Shaping a nanobody against PqqD

A tyrosine sits at the end of a helix on PqqD, with greasy side chains to one side and several acidic residues nearby. PqqD is a peptide chaperone in pyrroloquinoline quinone biosynthesis, and this patch was the site for a nanobody design. All the complexes here were modeled, so the structures and binding outcomes are predictions rather than measurements.

The target sequence: MHAPRVRTVITPESRPRLGAHVRLQYDDLRGRWAVLAPEKVLWPDDISTDILKRCDGTASLYEIIAALIRDYNAPEDEIGPDVMAFLQQWSDQLLVRCEVEA

The starting nanobody: QVQLVESGGGLVQPGGSLRLSCAASGIPFSFSNVGWYRQAPGKQRELVARSRPKRPPEYADSVKGRFTISRDNDKSTVYLQMNSLKPEDTAVYYCNIYYLGFSEIESAYSWGQGTQVTVSS

Here is the predicted structure of the unmutated complex.
């Protein structure tokens, strides 16, 4: 793994993006999206994939959560904390990183 | 806390039918992937059917055409209709649920306690 680094804390204002050398790619053979990282391949579920597709460094967590609620036509308060916890876990694994605010 | 309650198992003769139910609570069911797995004695647990929110149902080859998975989001319940049952369908059937996870990483799944299905003459 990497040398020790300062932990990035995910907040609602964070603008996440995929980590260095991490790619989200559709696998035509299996008919599903894969996350390709240097040492592993992950197979996220549909909502995780939708989150990661929105991790483009420009959308905040506020905006990502709002879009998911709209796209799934879901109650507004069901998923926010879970999406934040998901992205924090991925950031801790260097699969996601955040832009530092100026 | 996620809770799953399976029901509907039992003893049935070959060619018969059963309908399994799994009621979920404590999870955003409309966002969730739900599935049925089965485990016969001495064998590994295997996928039988899966329902994903925005995808067609997925089935193991051994059950295609005989089993149908469905969900009722209003009741947070997933069903497995099992028709033309065979002795090789004998197993404990488990429902599972997950979201914000990976189909390859079972530690993210919540599982029920299972319901026994026995197909025997």

Numbering runs sequentially along each chain, without an antibody scheme. At the start, the binder's CDR1 loop laid F31 against the target's Y72, I47, A74 and I79. CDR2 formed salt bridges to the target's D46 and D50, while CDR3 reached D45, D82 and F86. Each variant was made from the working design, the best so far, and compared with it. Mutations always refer to the binder.

1. K54R and R55H together came out behind in the prediction. In CDR2, K54 had paired with the target's D50 and leaned on Y72, while R55 had paired with D46. Arginine keeps a positive charge, but histidine is shorter and mostly neutral, so the second pairing may have suffered. The variant had no reliable placement on the target, and neither mutation could be singled out.

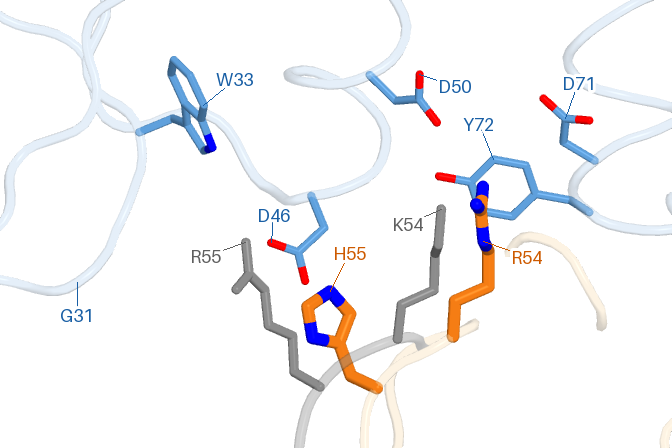
K54R and R55H near the target's D46, D50, D71 and Y72, with old side chains in gray, new ones in orange and target residues in blue. Dashes in these pictures mark polar contacts in a single prediction; the discussion ignores those that don't recur across predictions.

2. Y98R came out ahead in the prediction and joined the working design. This CDR3 tyrosine had rested against the target's D45, and the arginine only grazed it. The binder's N33 gained a hydrogen bond to D46, while R55 lost its salt bridge and the backbones of L100 and G101 each lost a hydrogen bond to D45. A positive charge plausibly suits this acidic loop, though the contacts alone did not explain the gain.

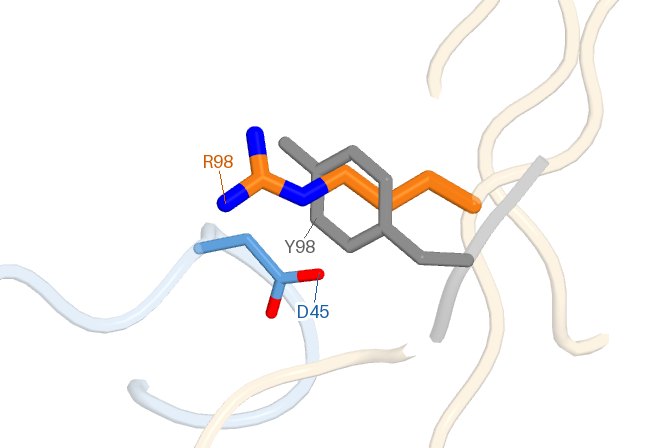
Y98R beside the target's D45.

3. P53L with Y99T fell far behind in the prediction. P53 in CDR2 had nestled against the target's I47 and Y72, and Y99 in CDR3 had touched D82 and hydrogen bonded to it. No dependable complex emerged. Leucine gives up proline's backbone restraint, and threonine has much less reach than tyrosine, so either could have been responsible.

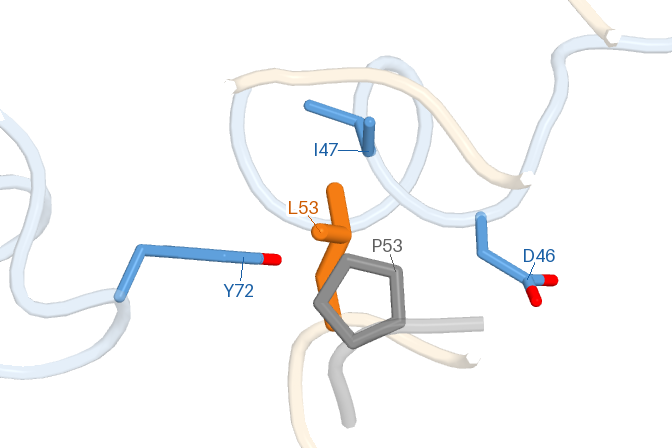
P53L among the target's D46, I47 and Y72.

4. The prediction put P28W plus R98H far behind. P28 in CDR1 had lain against the target's E78 and I79, while R98 sat at the edge of D45. The model could not settle on a binding arrangement. Tryptophan may have crowded the helix, or histidine may have offered too little charge beside the aspartate.

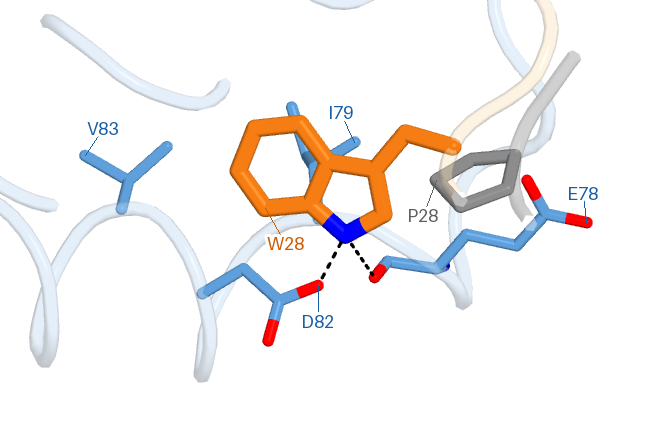
P28W next to the target's E78, I79, D82 and V83.

5. S30L finished far behind in the prediction. The CDR1 serine had made a hydrogen bond to the backbone of the target's N73, in the loop just past Y72. Leucine is larger and has no side-chain group to make that bond. The variant's position was uncertain, but a poor fit against this loop is a reasonable guess.

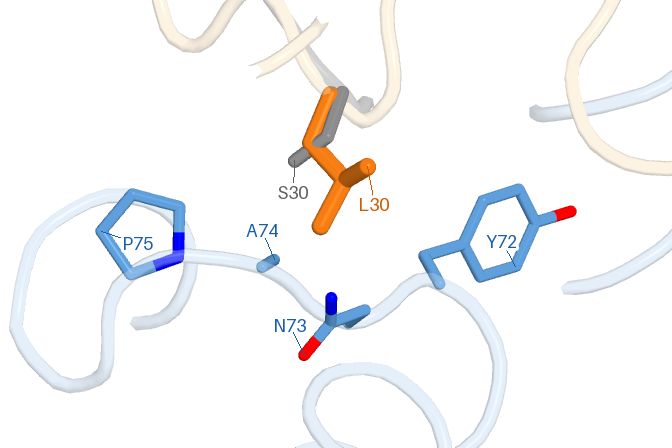
S30L laid onto the earlier design's pose, beside the target's Y72, N73, A74 and P75.

6. L100S came out behind in the prediction. The leucine in CDR3 had pressed against the target's I51 and F86. Serine instead lay against D45, hydrogen bonding through both side chain and backbone, and the binder's P28, F29 and S30 picked up contacts with D82, E78 and A74, respectively. These additions apparently did not repay the lost hydrophobic contact, perhaps because surface hydrogen bonds must compete with water.

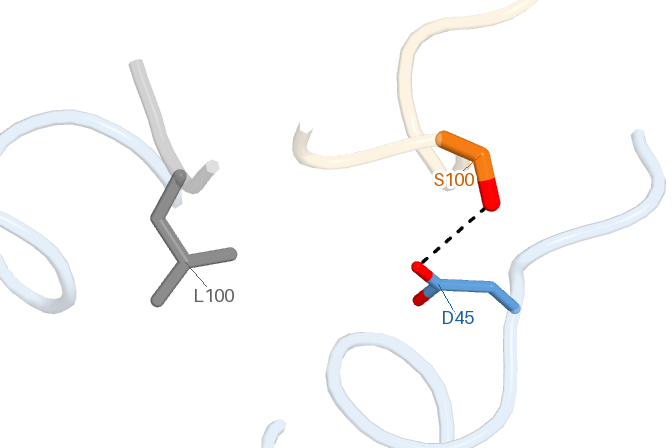
L100S beside the target's D45, with the old binder laid onto the new pose.

7. Combining S30K and S103V left the variant far behind in the prediction, with no trustworthy docking. S30 again gave up its bond to the target's N73 backbone, this time for a long, charged side chain. S103 in CDR3 had no consistent target contact to lose. The earlier leucine result makes position 30 the likelier cause, although valine could have altered the shape of CDR3.

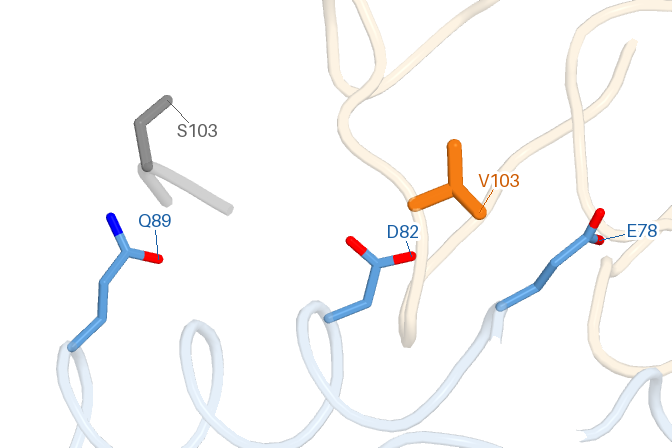
S103V laid onto the earlier design's pose, with the target's E78, D82 and Q89.

8. With N33H, the prediction landed far behind the working design. The CDR1 asparagine had hydrogen bonded to the target's D46. Histidine can also donate a hydrogen bond, but its ring is bulkier and places the donor differently. That geometry may not have suited the acidic loop, though the modeled complex was too uncertain to confirm it.

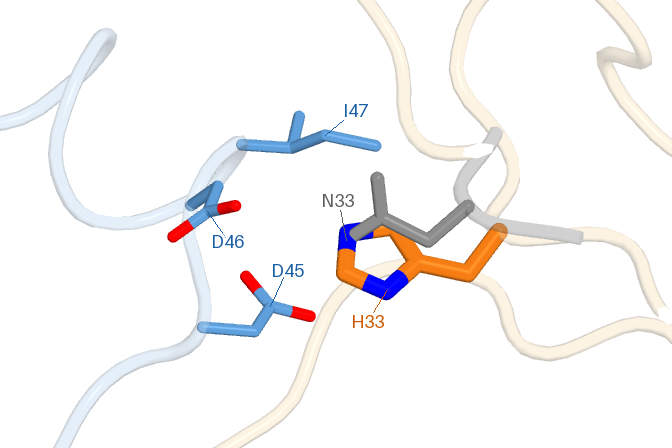
N33H near the target's D45, D46 and I47.

9. R52D trailed far behind in the prediction. The arginine in CDR2 had lain along the target's D46. Aspartate shortened the side chain and reversed its charge beside a residue that was already negative. Repulsion is a likely explanation, although the model found no convincing way to place this variant.

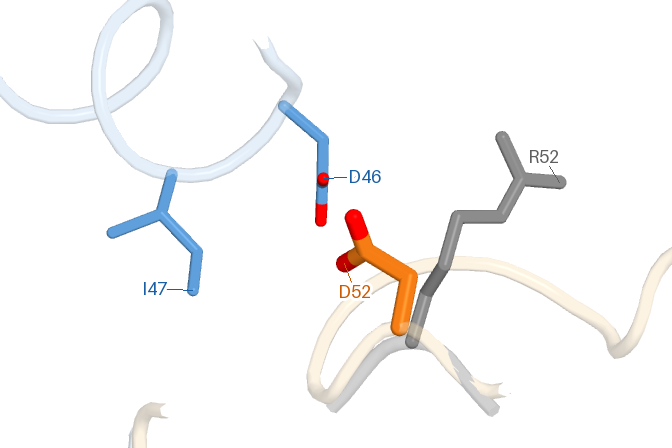
R52D laid onto the earlier design's pose, next to the target's D46 and I47.

10. K54R paired with I105L came out ahead in the prediction, and both were carried forward. In the working design, K54 had touched the target's D71 and Y72 without a salt bridge. Arginine kept those contacts and reached D50, despite coming near the positive charge of the target's own R54. In CDR3, I105 had made no lasting contact, whereas leucine met the target's L42. Either the salt bridge or the hydrophobic contact could have helped.

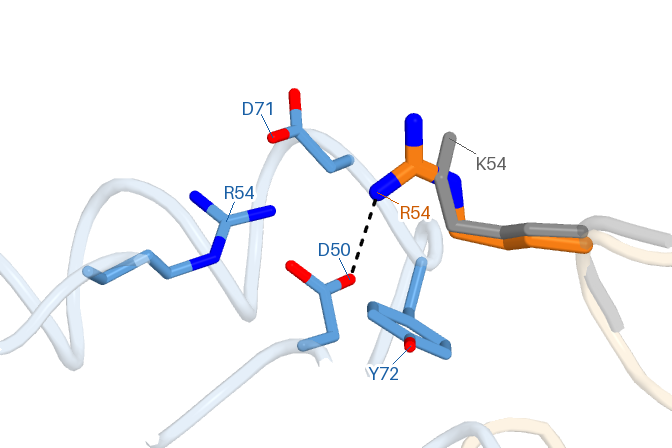
The binder's K54R among the target's D50, R54, D71 and Y72.

11. F31I dropped far behind in the prediction. The phenylalanine in CDR1 had occupied a hydrophobic pocket formed by the target's I47, I51, L68, Y72, I79 and V83. Isoleucine is also greasy, but it is shorter and branches close to the backbone. It probably could not fill the space as the flat ring had, and no well-defined complex formed in the model.

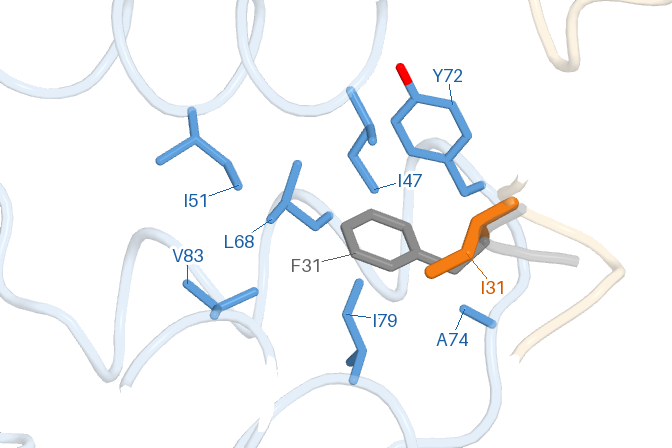
F31I surrounded by the target's I47, I51, L68, Y72, A74, I79 and V83.

12. S30T came out far behind in the prediction and could not be placed with confidence. By now the serine only brushed the target's Y72, N73, A74 and P75. Threonine retains the hydroxyl and adds just a methyl group, so the availability of a hydrogen-bonding group cannot be the whole story. Like leucine and lysine, it is larger than serine, which suggests tight space or a sensitive loop shape.

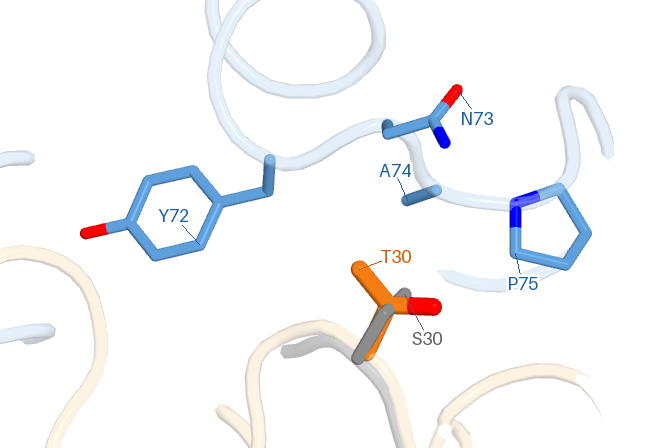
S30T laid onto the earlier design's pose, beside the target's Y72, N73, A74 and P75.

13. For F31W, the predicted result was far behind. Tryptophan kept most of the phenylalanine's pocket partners, lost the target's I51 and added a hydrogen bond to D82. The binder's S30 gained bonds to E78 and R98 settled against D45, but in CDR2, R52 left D46 and P53 left I47. The larger ring may have shifted the whole nanobody. Together with the isoleucine result, this suggested a pocket particular about both size and shape.

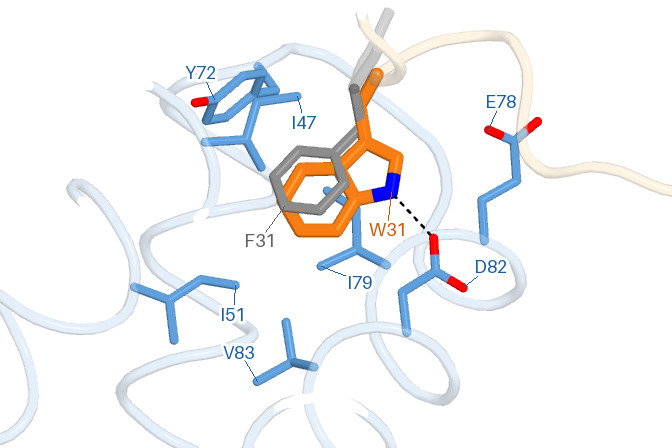
F31W among the target's I47, I51, Y72, E78, I79, D82 and V83.

14. P28I and F31I together ended far behind in the prediction, with the binding arrangement unresolved. Both sit in CDR1, where P28 had met the target's E78 and I79 and F31 had filled the pocket. F31I alone had already done similar damage, so this variant said little about isoleucine at 28, except that it offered no rescue.

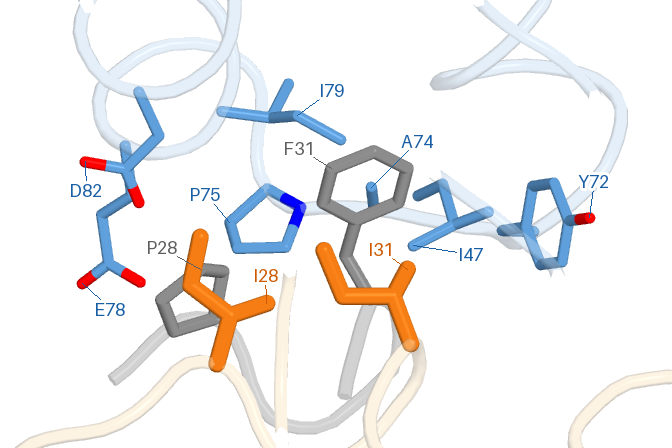
P28I and F31I near the target's I47, Y72, E78, I79 and D82.

15. The prediction also placed F31I with L100M far behind. L100 had covered the target's I51, D82, V83 and F86, sharing I51 and V83 with F31. A flexible methionine might in principle fill space left by a smaller neighbor, but no credible complex appeared. Losing the phenylalanine was probably enough, leaving methionine's own effect unknown.

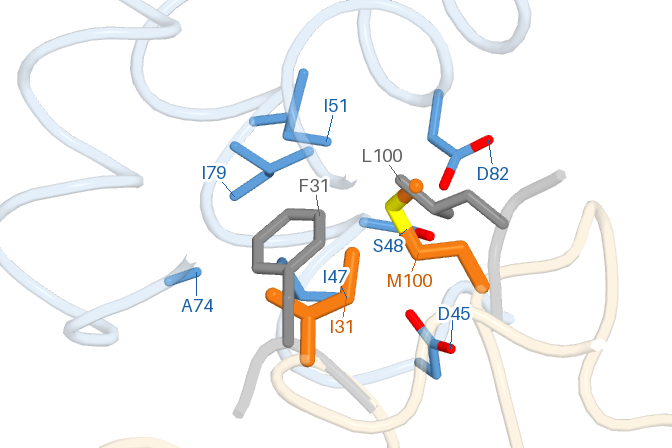
F31I and L100M near the target's I47, I51, I79 and D82.

16. R55H on its own came out behind in the prediction. The CDR2 arginine had rested against the target's D46, which the shorter histidine hardly reached. The binder's R98 gained contact with D45, apparently without compensating. Even with no salt bridge, a long positive side chain seemed to suit this acidic spot better, consistent with the first variant.

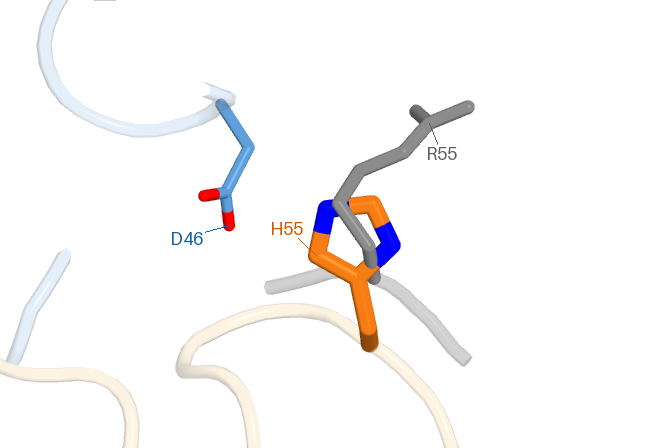
R55H beside the target's D46.

17. F102I moved ahead in the prediction and was kept. The CDR3 phenylalanine had touched the target in the starting design but no longer held a consistent contact. Isoleucine just skimmed the target's Q89, while the binder's F31 lost contact with I51. These small changes did not explain the improvement, though a smaller side chain may have let the loop settle more easily.

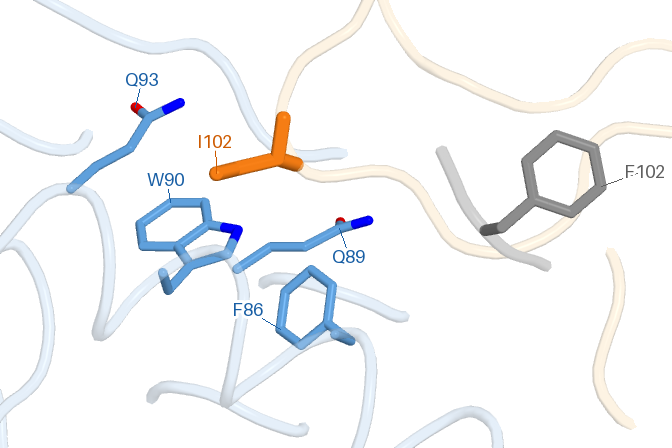
F102I near the target's F86, Q89, W90 and Q93, with the old binder laid onto the new pose.

The best design overall carried K54R, Y98R, F102I and I105L. It came out far ahead of the start in the prediction, with a confidently modeled interface.

Its sequence: QVQLVESGGGLVQPGGSLRLSCAASGIPFSFSNVGWYRQAPGKQRELVARSRPRRPPEYADSVKGRFTISRDNDKSTVYLQMNSLKPEDTAVYYCNIRYLGISELESAYSWGQGTQVTVSS

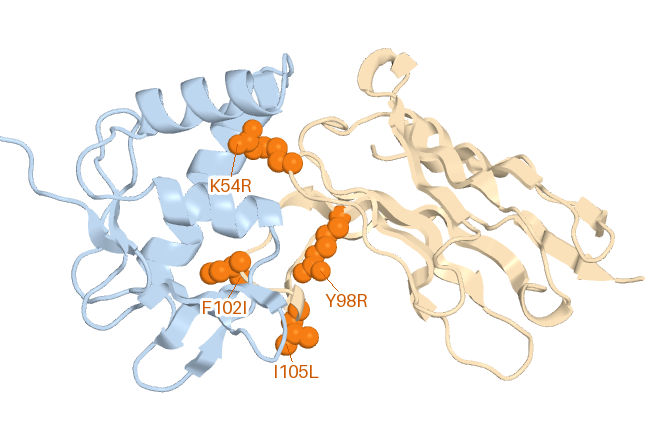
The final complex, with the target in pale blue, the binder in pale orange and side chains that differ from the start as orange spheres.

Against this site, the predictions favor a closely fitted hydrophobic center. The binder's F31 sat among the target's I47, L68, Y72, I79 and V83, where phenylalanine did much better than either isoleucine or tryptophan. Next to it, L100 covered the target's I51, V83 and F86, and a greasy side chain was preferred to a small polar one.

Around that center, the predictions favor positive charges and well-placed hydrogen bond donors facing the target's aspartates. In the final model, the binder's R98 formed a salt bridge with D45 and its R54 formed one with D50, while R52 and R55 lay against D46. The binder's N33 bonded to both D45 and D46, Y99 to D82, and the small S30 to the backbone of N73. The prolines at 28 and 53 also touched the target, but they were changed only in pairs with other mutations, so their importance is less certain. Position 102 did not need an aromatic ring.

The changes the predictions argue against are a larger side chain at 30, a reshaped anchor at 31, histidine at 33 or 55, a negative charge at 52, and trading the hydrophobic contact at 100 for extra hydrogen bonds.